# Exploring a minibinder's interface with an L7Ae family protein

We start with a helical minibinder of 90 residues. It lays its first helix across the target, a ribosomal protein L7Ae family protein from Paenibacillaceae, with support from its second and fifth helices.

Target sequence: MVTGDEIVLKAIRSSEAKLVILAGDASDNTLKKFRDKCGSYKIPLVIGFDRESLGTSVGKPERVVLAVTDQGFAEMISKKMETMSEVEYIE

Starting binder: QKRKLEEEALVVIFLFLFYIAERQRDERERERLRRRIRKVARRAYKNPEKYLSGDNSDLEELANELFGDDDPEFKEQFRRFLKLAKEELA

A model of the two together, with the target as the first chain:
């Protein structure tokens, strides 16, 4: 699991990122950046939750972007998020 | 410091708990669940090793309430991850 814009962008480019998770309250610039990068590198993208919830999940106050690097964890999360209308899932 | 399997298992667990909270249609209930999850997560991440080797019944109770019987696959995976995390500390 990696966090932070630059670290996640690097993980996307290297295909180390197996799933990217963006907070639904991320800025428009951040949303566009990661939609474009995940689309270009064919990395699954989930948009939902908020930055406080994502941050709490990794033991931080706030985080706007995470990358899941374990394929098994990524598939488990993707399977659940795929059926959820409250979360945008982009394959 | 540690990028341990235990911490990664906790991340997956808390993401799933927040996922279940987001399924609630009632905004008041969603926020109540988010607050409970945050409280448990703060305790867990203060010292993950000590939390997993000690009293983590608050996490188990929260997960049991949220997963219920309608998600047995996730409930089983949750218990498996928690068991592995505790065994790594033994």
């Amino acid at each position: 699991m990696v966090t932070g814009d630059e670290i996640v962008l690097k993980a996307i480019r290297s295909s180390e990122a197996k799933l990217v998770i963006l907070a639904g309250d991320a800025s428009d610039n951040t949303l566009k950046k990661f939609r474009d990068k995940c689309g270009s590198y064919k990395i699954p993208l989930v948009i939902g939750f908020d930055r406080e919830s994502l941050g709490t999940s990794v033991g931080k106050p706030e985080r706007v972007v995470l990358a899941v690097t374990d394929q098994g964890f990524a598939e488990m999360i993707s399977k659940k998020m795929e059926t959820m209308s409250e979360v945008e899932y982009i394959e | 410091q540690k990028r341990k399997l235990e911490e990664e298992a906790l991340v997956v667990i808390f993401l799933f708990l927040f996922y279940i909270a987001e399924r609630q249609r009632d905004e008041r209930e969603r926020e109540r669940l988010r607050r409970r999850i945050r409280k448990v997560a703060r305790r867990a991440y203060k010292n993950p090793e000590k939390y997993l080797s000690g009293d983590n019944s608050d996490l188990e109770e929260l997960a049991n309430e949220l997963f219920g019987d309608d998600d047995p696959e996730f409930k089983e995976q949750f218990r498996r991850f928690l068991k592995l995390a505790k065994e790594e500390l033994a």

On the binder's helix 1, Val11, Phe14 and Leu15 gather around target Ser57, while Phe18, Tyr19 and Glu22 meet target Phe49. Helix 2 forms a salt bridge with target Glu52, and helix 5 rests against target Phe73, Met76 and Lys80.

Every structure here is a model, and every outcome is computed rather than measured. Each candidate is built from the best design so far and compared with it.

## p.Val12Glu

Binder Val12, on helix 1, touches target Phe73. With glutamate there, predicted binding is essentially unchanged, and we keep valine. Glu12 reaches target Phe73 and Met76, while binder Val11 and Phe16 lose target Ser57 and Ile77, respectively. Glutamate's hydrocarbon stem probably stands in for valine.

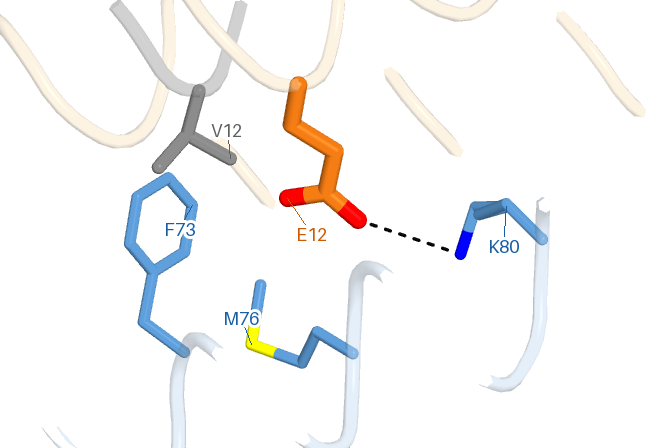
The p.Val12Glu swap, with the old side chain gray, the new one orange, and target Phe73, Met76 and Lys80 blue. Only one of the repeated predictions is pictured each time, with dashes for its possible hydrogen bonds; the discussion ignores those that don't recur across predictions.

## p.Asp26Ser and p.Tyr45His

Binder Asp26 lies in a loop without lasting target contact. Tyr45, on helix 2, covers target Ser57 to Gly59 and hydrogen-bonds to Ser57's backbone. Swap both and computed binding goes up, so both carry forward.

His45 preserves tyrosine's contacts, and Ser26 remains unengaged. Elsewhere, binder Glu8 gains a hydrogen bond to target Thr69, and binder Leu5 and Leu84 find contacts as Phe16 and Phe18 shed some. The binder may sit differently, but we cannot credit either swap alone.

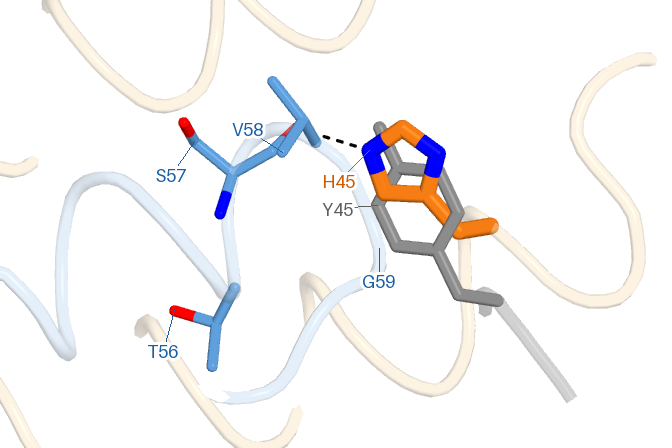
The p.Tyr45His swap beside target Thr56 to Gly59.

## p.Arg38Leu

From helix 2, binder Arg38 forms salt bridges with target Asp50 and Glu52, hydrogen-bonds to Ser53 and touches Thr56. With leucine, predicted affinity falls sharply, so arginine stays. The candidate cannot be placed reliably on the target, plausibly because leucine offers this acidic patch neither charge nor hydrogen bonds.

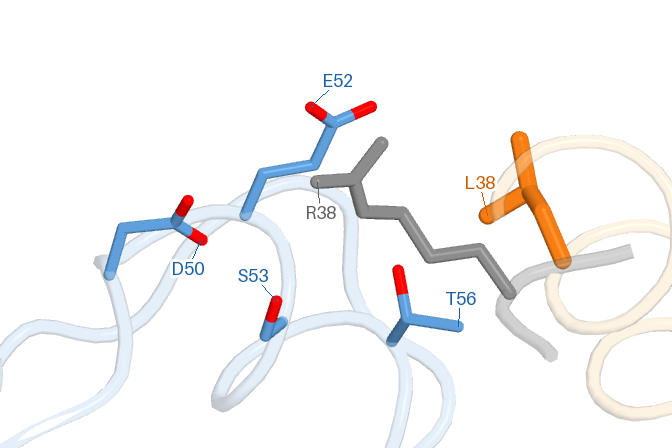
The p.Arg38Leu swap with target Asp50, Glu52, Ser53 and Thr56.

## p.Ala85Ile

On helix 5, binder Ala85 only grazes target Phe73 and Met76. Isoleucine comes out ahead in the prediction, and we adopt it. Ile85 presses against Phe73, probably filling space that alanine leaves open. Binder Leu15, Phe18 and Glu88 also gain contacts.

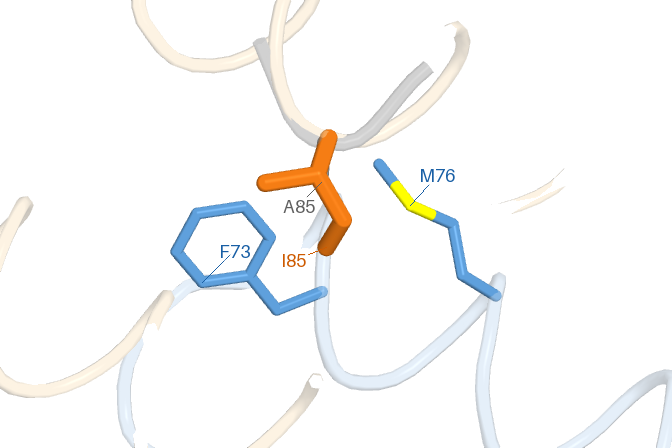
The p.Ala85Ile swap near target Phe73 and Met76.

## p.Glu8Lys and p.Glu22His

Back on helix 1, binder Glu8 hydrogen-bonds to the backbone of target Met1, Thr69 and Asp70, while Glu22 touches target Phe49 and Met84. Computed binding goes down steeply with this pair, and we keep neither. No dependable bound arrangement emerges. Lysine may suit that backbone site poorly, though His22 could also be responsible.

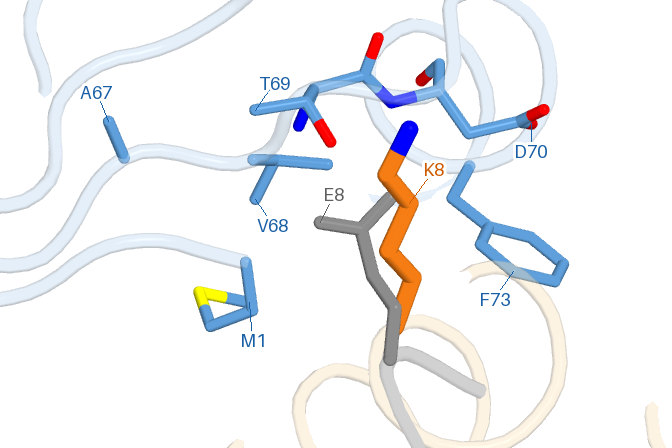
The p.Glu8Lys swap, laid onto the earlier design's pose, near target Met1, Thr69, Asp70 and Phe73.

## p.Phe14Leu

Binder Phe14, on helix 1, leans on target Ser57. Predicted binding is greatly reduced with leucine, so we retain phenylalanine.

Leu14 still touches Ser57, so the local contact does not explain the drop. Farther away, binder Leu15 loses target Ile21 and binder Glu22 loses target Phe49 and Met84, while contacts form with target Met76, Ile77 and Lys80. Perhaps the helix shifts in this particular design.

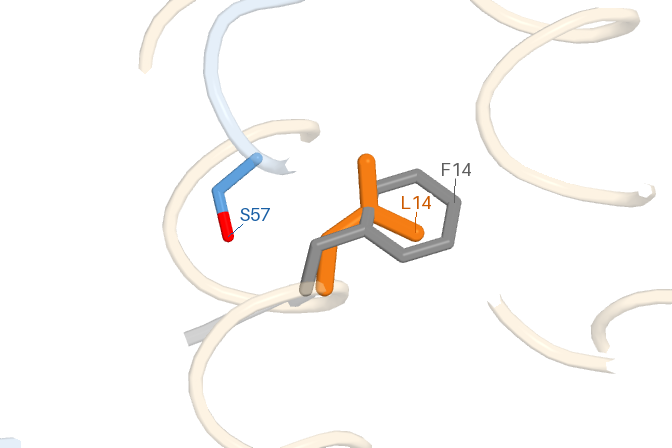
The p.Phe14Leu swap beside target Ser57.

## p.Glu88His

Binder Glu88, on helix 5, touches target Gly72, Phe73, Met76 and the similarly charged Asp70. Predicted affinity rises with histidine, which carries forward. His88 keeps those neighbors and hydrogen-bonds to Asp70, apparently turning repulsion into attraction. Binder Arg42 also gains a salt bridge with target Glu52.

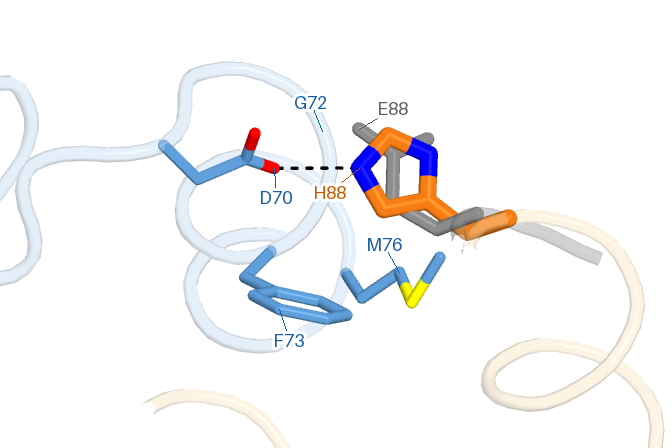
The p.Glu88His swap among target Asp70, Gly72, Phe73 and Met76.

## p.Leu15Ile

Binder Leu15, midway along helix 1, contacts target Ser57 and Leu66. Predicted binding is improved by isoleucine, and we keep it. Ile15 retains Ser57 but trades Leu66 for target Ile21 and Ile77. These side chains are the same size, so shape probably decides the fit.

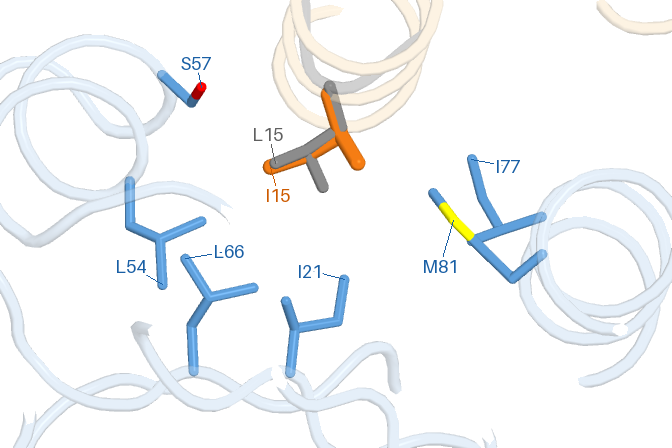
The p.Leu15Ile swap with target Ile21, Ser57, Leu66 and Ile77.

## p.Leu89Ile

Binder Leu89, on helix 5, touches target Phe73. Isoleucine comes out about level in the prediction, so leucine stays. Ile89 meets the same ring, suggesting that either shape serves here.

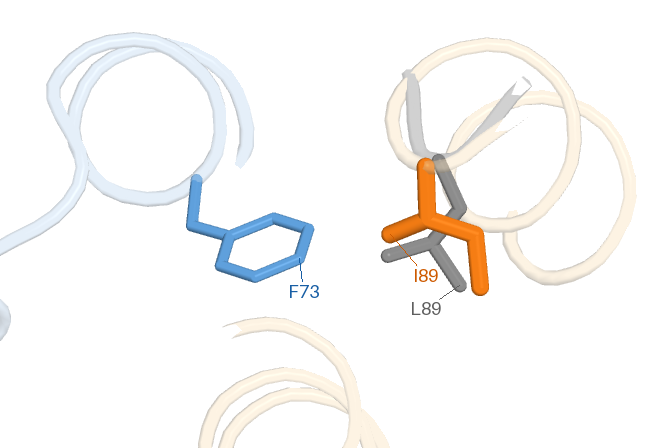
The p.Leu89Ile swap beside target Phe73.

## p.Glu8Ser, p.Ile15Met, p.Phe18Leu and p.Arg42Thr

Binder Glu8 bonds to the target backbone, and Ile15 meets target Ile21, Ser57 and Ile77. Binder Phe18 touches target Phe49 and Ser53, and Arg42 pairs with target Glu52. Changing all four puts the candidate behind in the prediction, and none carries forward.

Ser8 keeps backbone bonding only to target Met1, Met15 trades Ile77 for target Phe49 and Leu54, Leu18 loses Phe49, and Thr42 loses the salt bridge. Any of these losses could contribute.

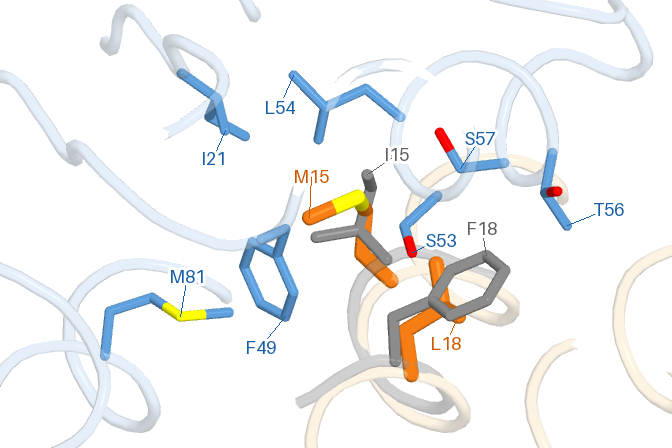
The p.Ile15Met and p.Phe18Leu swaps near target Ile21, Phe49, Ser53, Leu54 and Ser57.

## p.Glu29Leu, p.Asn64Asp, p.Asp70Leu and p.Gln77Glu

These binder positions lie on helix 2, helix 4, a loop and helix 5, and none consistently touches the target. Computed binding goes up, and all four swaps join the best design so far.

Only Glu77 reaches across, forming a salt bridge with target Lys80. That is a plausible reason for the gain, although no candidate isolates it. Meanwhile, binder Ile15 loses target Ile77.

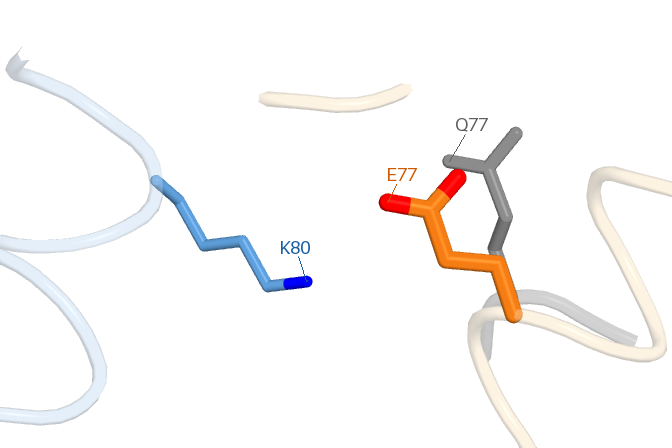
The p.Gln77Glu swap beside target Lys80.

## p.Phe14Leu in the current design

Binder Phe14 still leans on target Ser57, and leucine replaces it again. This time predicted affinity holds about steady, and phenylalanine stays. Leu14 keeps Ser57, binder Ile15 loses it, and binder Glu22 retains its contacts. The intervening swaps may make the interface less dependent on this ring.

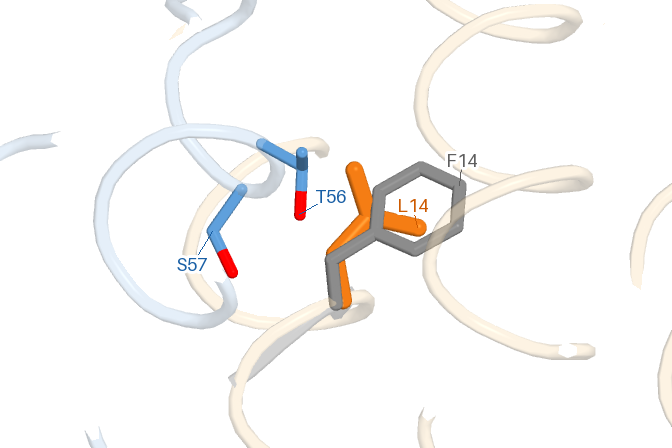
The p.Phe14Leu swap with target Thr56 and Ser57.

## p.Val11Gly

Binder Val11, on helix 1, touches target Met1, Ser57 and Val58. With glycine, computed binding hardly moves, and we keep valine. Gly11 merely brushes Met1 and Ser57, while binder Arg38 gains a salt bridge with target Asp50. Valine's contacts seem dispensable, or their loss is offset.

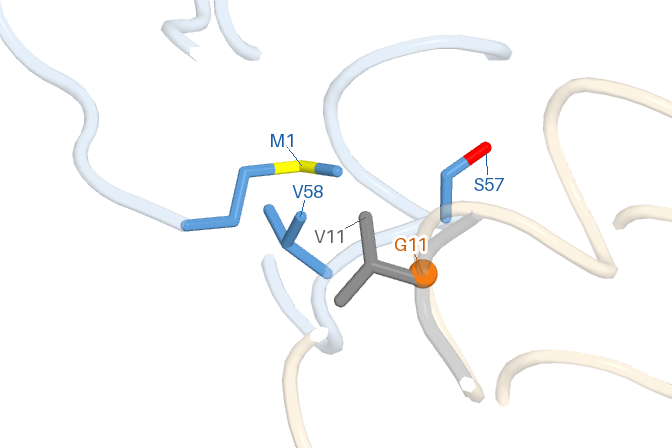
The p.Val11Gly swap near target Met1, Ser57 and Val58.

## p.Val11Thr

Threonine now brings a similar shape and a hydroxyl to the patch that binder Val11 covers. Predicted binding is effectively unchanged, so valine remains. Thr11 keeps valine's neighbors and hydrogen-bonds to the backbone of target Ser57. That bond may only repay the cost of taking the hydroxyl out of water.

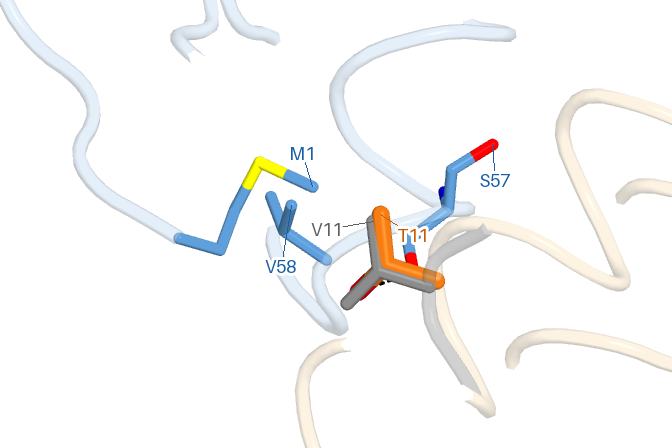
The p.Val11Thr swap near target Met1, Ser57 and Val58.

## p.Val11Gly and p.Phe14Leu

Binder Val11 and Phe14 both touch target Ser57, and here both shrink. The prediction is roughly a tie, and neither swap is kept. Leu14 holds Ser57, while Gly11 makes only faint contact. Helix 1 gains contacts elsewhere as helix 2 loses some, suggesting a compensating adjustment.

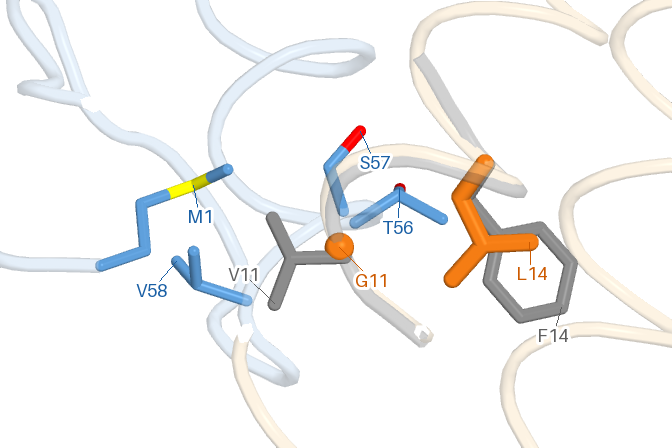
The p.Val11Gly and p.Phe14Leu swaps with target Met1, Thr56, Ser57 and Val58.

## p.Leu84Tyr

Binder Leu84, on helix 5, rests against target Met76. Tyrosine leaves predicted affinity about where it is, so leucine stays. Tyr84 meets the same methionine, as binder Ile85 now does, and the larger ring appears to add little.

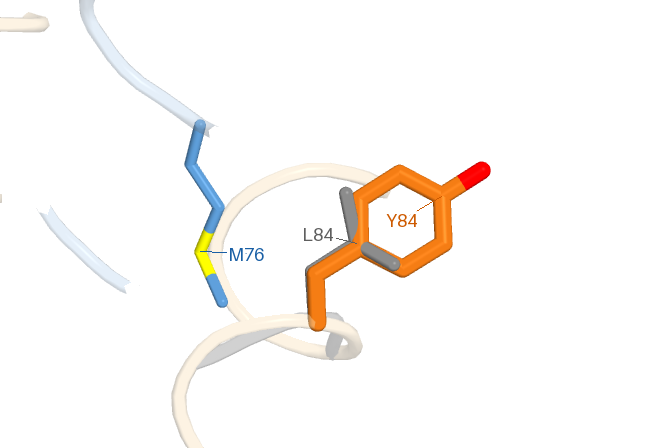
The p.Leu84Tyr swap beside target Met76.

## p.Glu8Met

Binder Glu8 hydrogen-bonds to target Met1, Thr69 and Asp70 and touches Val68 and Phe73. With methionine, computed binding stays about level, and we retain glutamate. Met8 loses the hydrogen bonds but lies against target Met1, Asp70 and Phe73, so nonpolar contact may compensate.

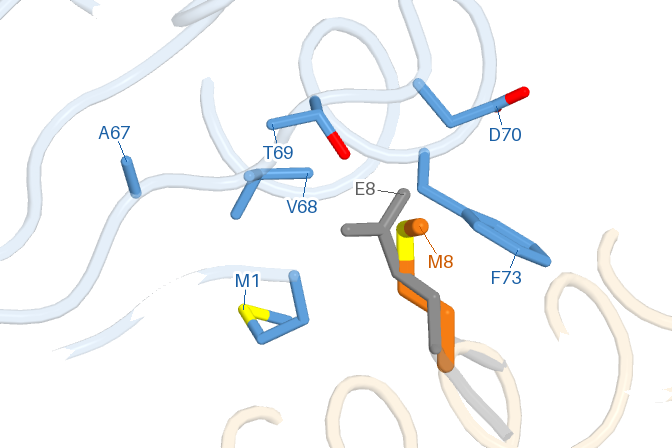
The p.Glu8Met swap near target Met1, Thr69, Asp70 and Phe73.

## p.Glu8Thr and p.Phe18Ser

This candidate shortens binder Glu8, at that same backbone site, and Phe18, which touches target Phe49 and Ser53. Predicted affinity falls, and both swaps are dropped.

Thr8 hydrogen-bonds only to target Met1, Ser18 loses Phe49, and binder Arg38 and Arg42 lose polar contacts. Both candidates that remove Phe18 come out behind in the prediction, but both also shorten residue 8, so we cannot separate the causes.

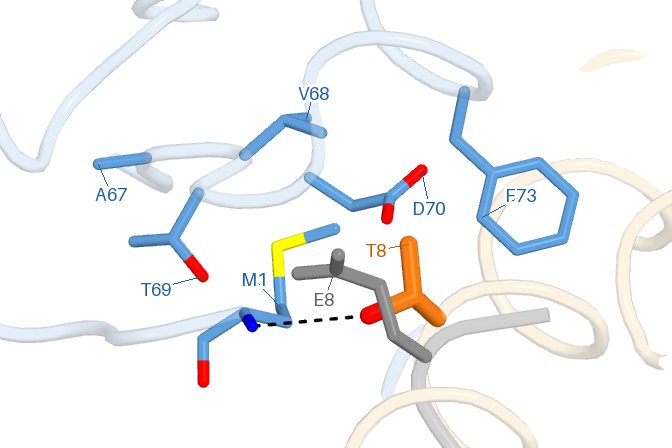
The p.Glu8Thr swap near target Met1, Thr69, Asp70 and Phe73.

## The final design and what the predictions favor

The overall best design carries p.Leu15Ile, p.Asp26Ser, p.Glu29Leu, p.Tyr45His, p.Asn64Asp, p.Asp70Leu, p.Gln77Glu, p.Ala85Ile and p.Glu88His. Its predicted binding is greatly improved over the start, and its interface is modelled with confidence.

Final binder: QKRKLEEEALVVIFIFLFYIAERQRSERLRERLRRRIRKVARRAHKNPEKYLSGDNSDLEELADELFGDLDPEFKEEFRRFLKLIKEHLA

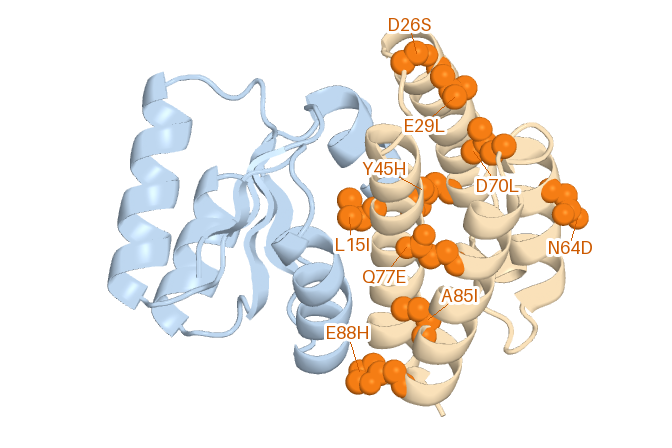
The whole final complex, with the target pale blue, the binder pale orange, and side chains that differ from the start as orange spheres.

So what does this target want? The predictions favor well-fitted hydrophobic side chains: isoleucine at binder position 15 against target Ile21, and at 85 against target Phe73. They also favor matching polar partners: Arg38 facing target Glu52, His88 beside target Asp70 and, less certainly, Glu77 opposite target Lys80 and His45 along the backbone near target Ser57.

A long side chain at binder position 8 and an aromatic ring at 18 look worth preserving. Positions 11, 12, 84 and 89 tolerate the swaps tried, while tolerance at 14 depends on the surrounding design. The predictions argue against a nonpolar replacement for Arg38, an acid facing target Asp70, combining Lys8 with His22, and shortening residues 8 and 18 together.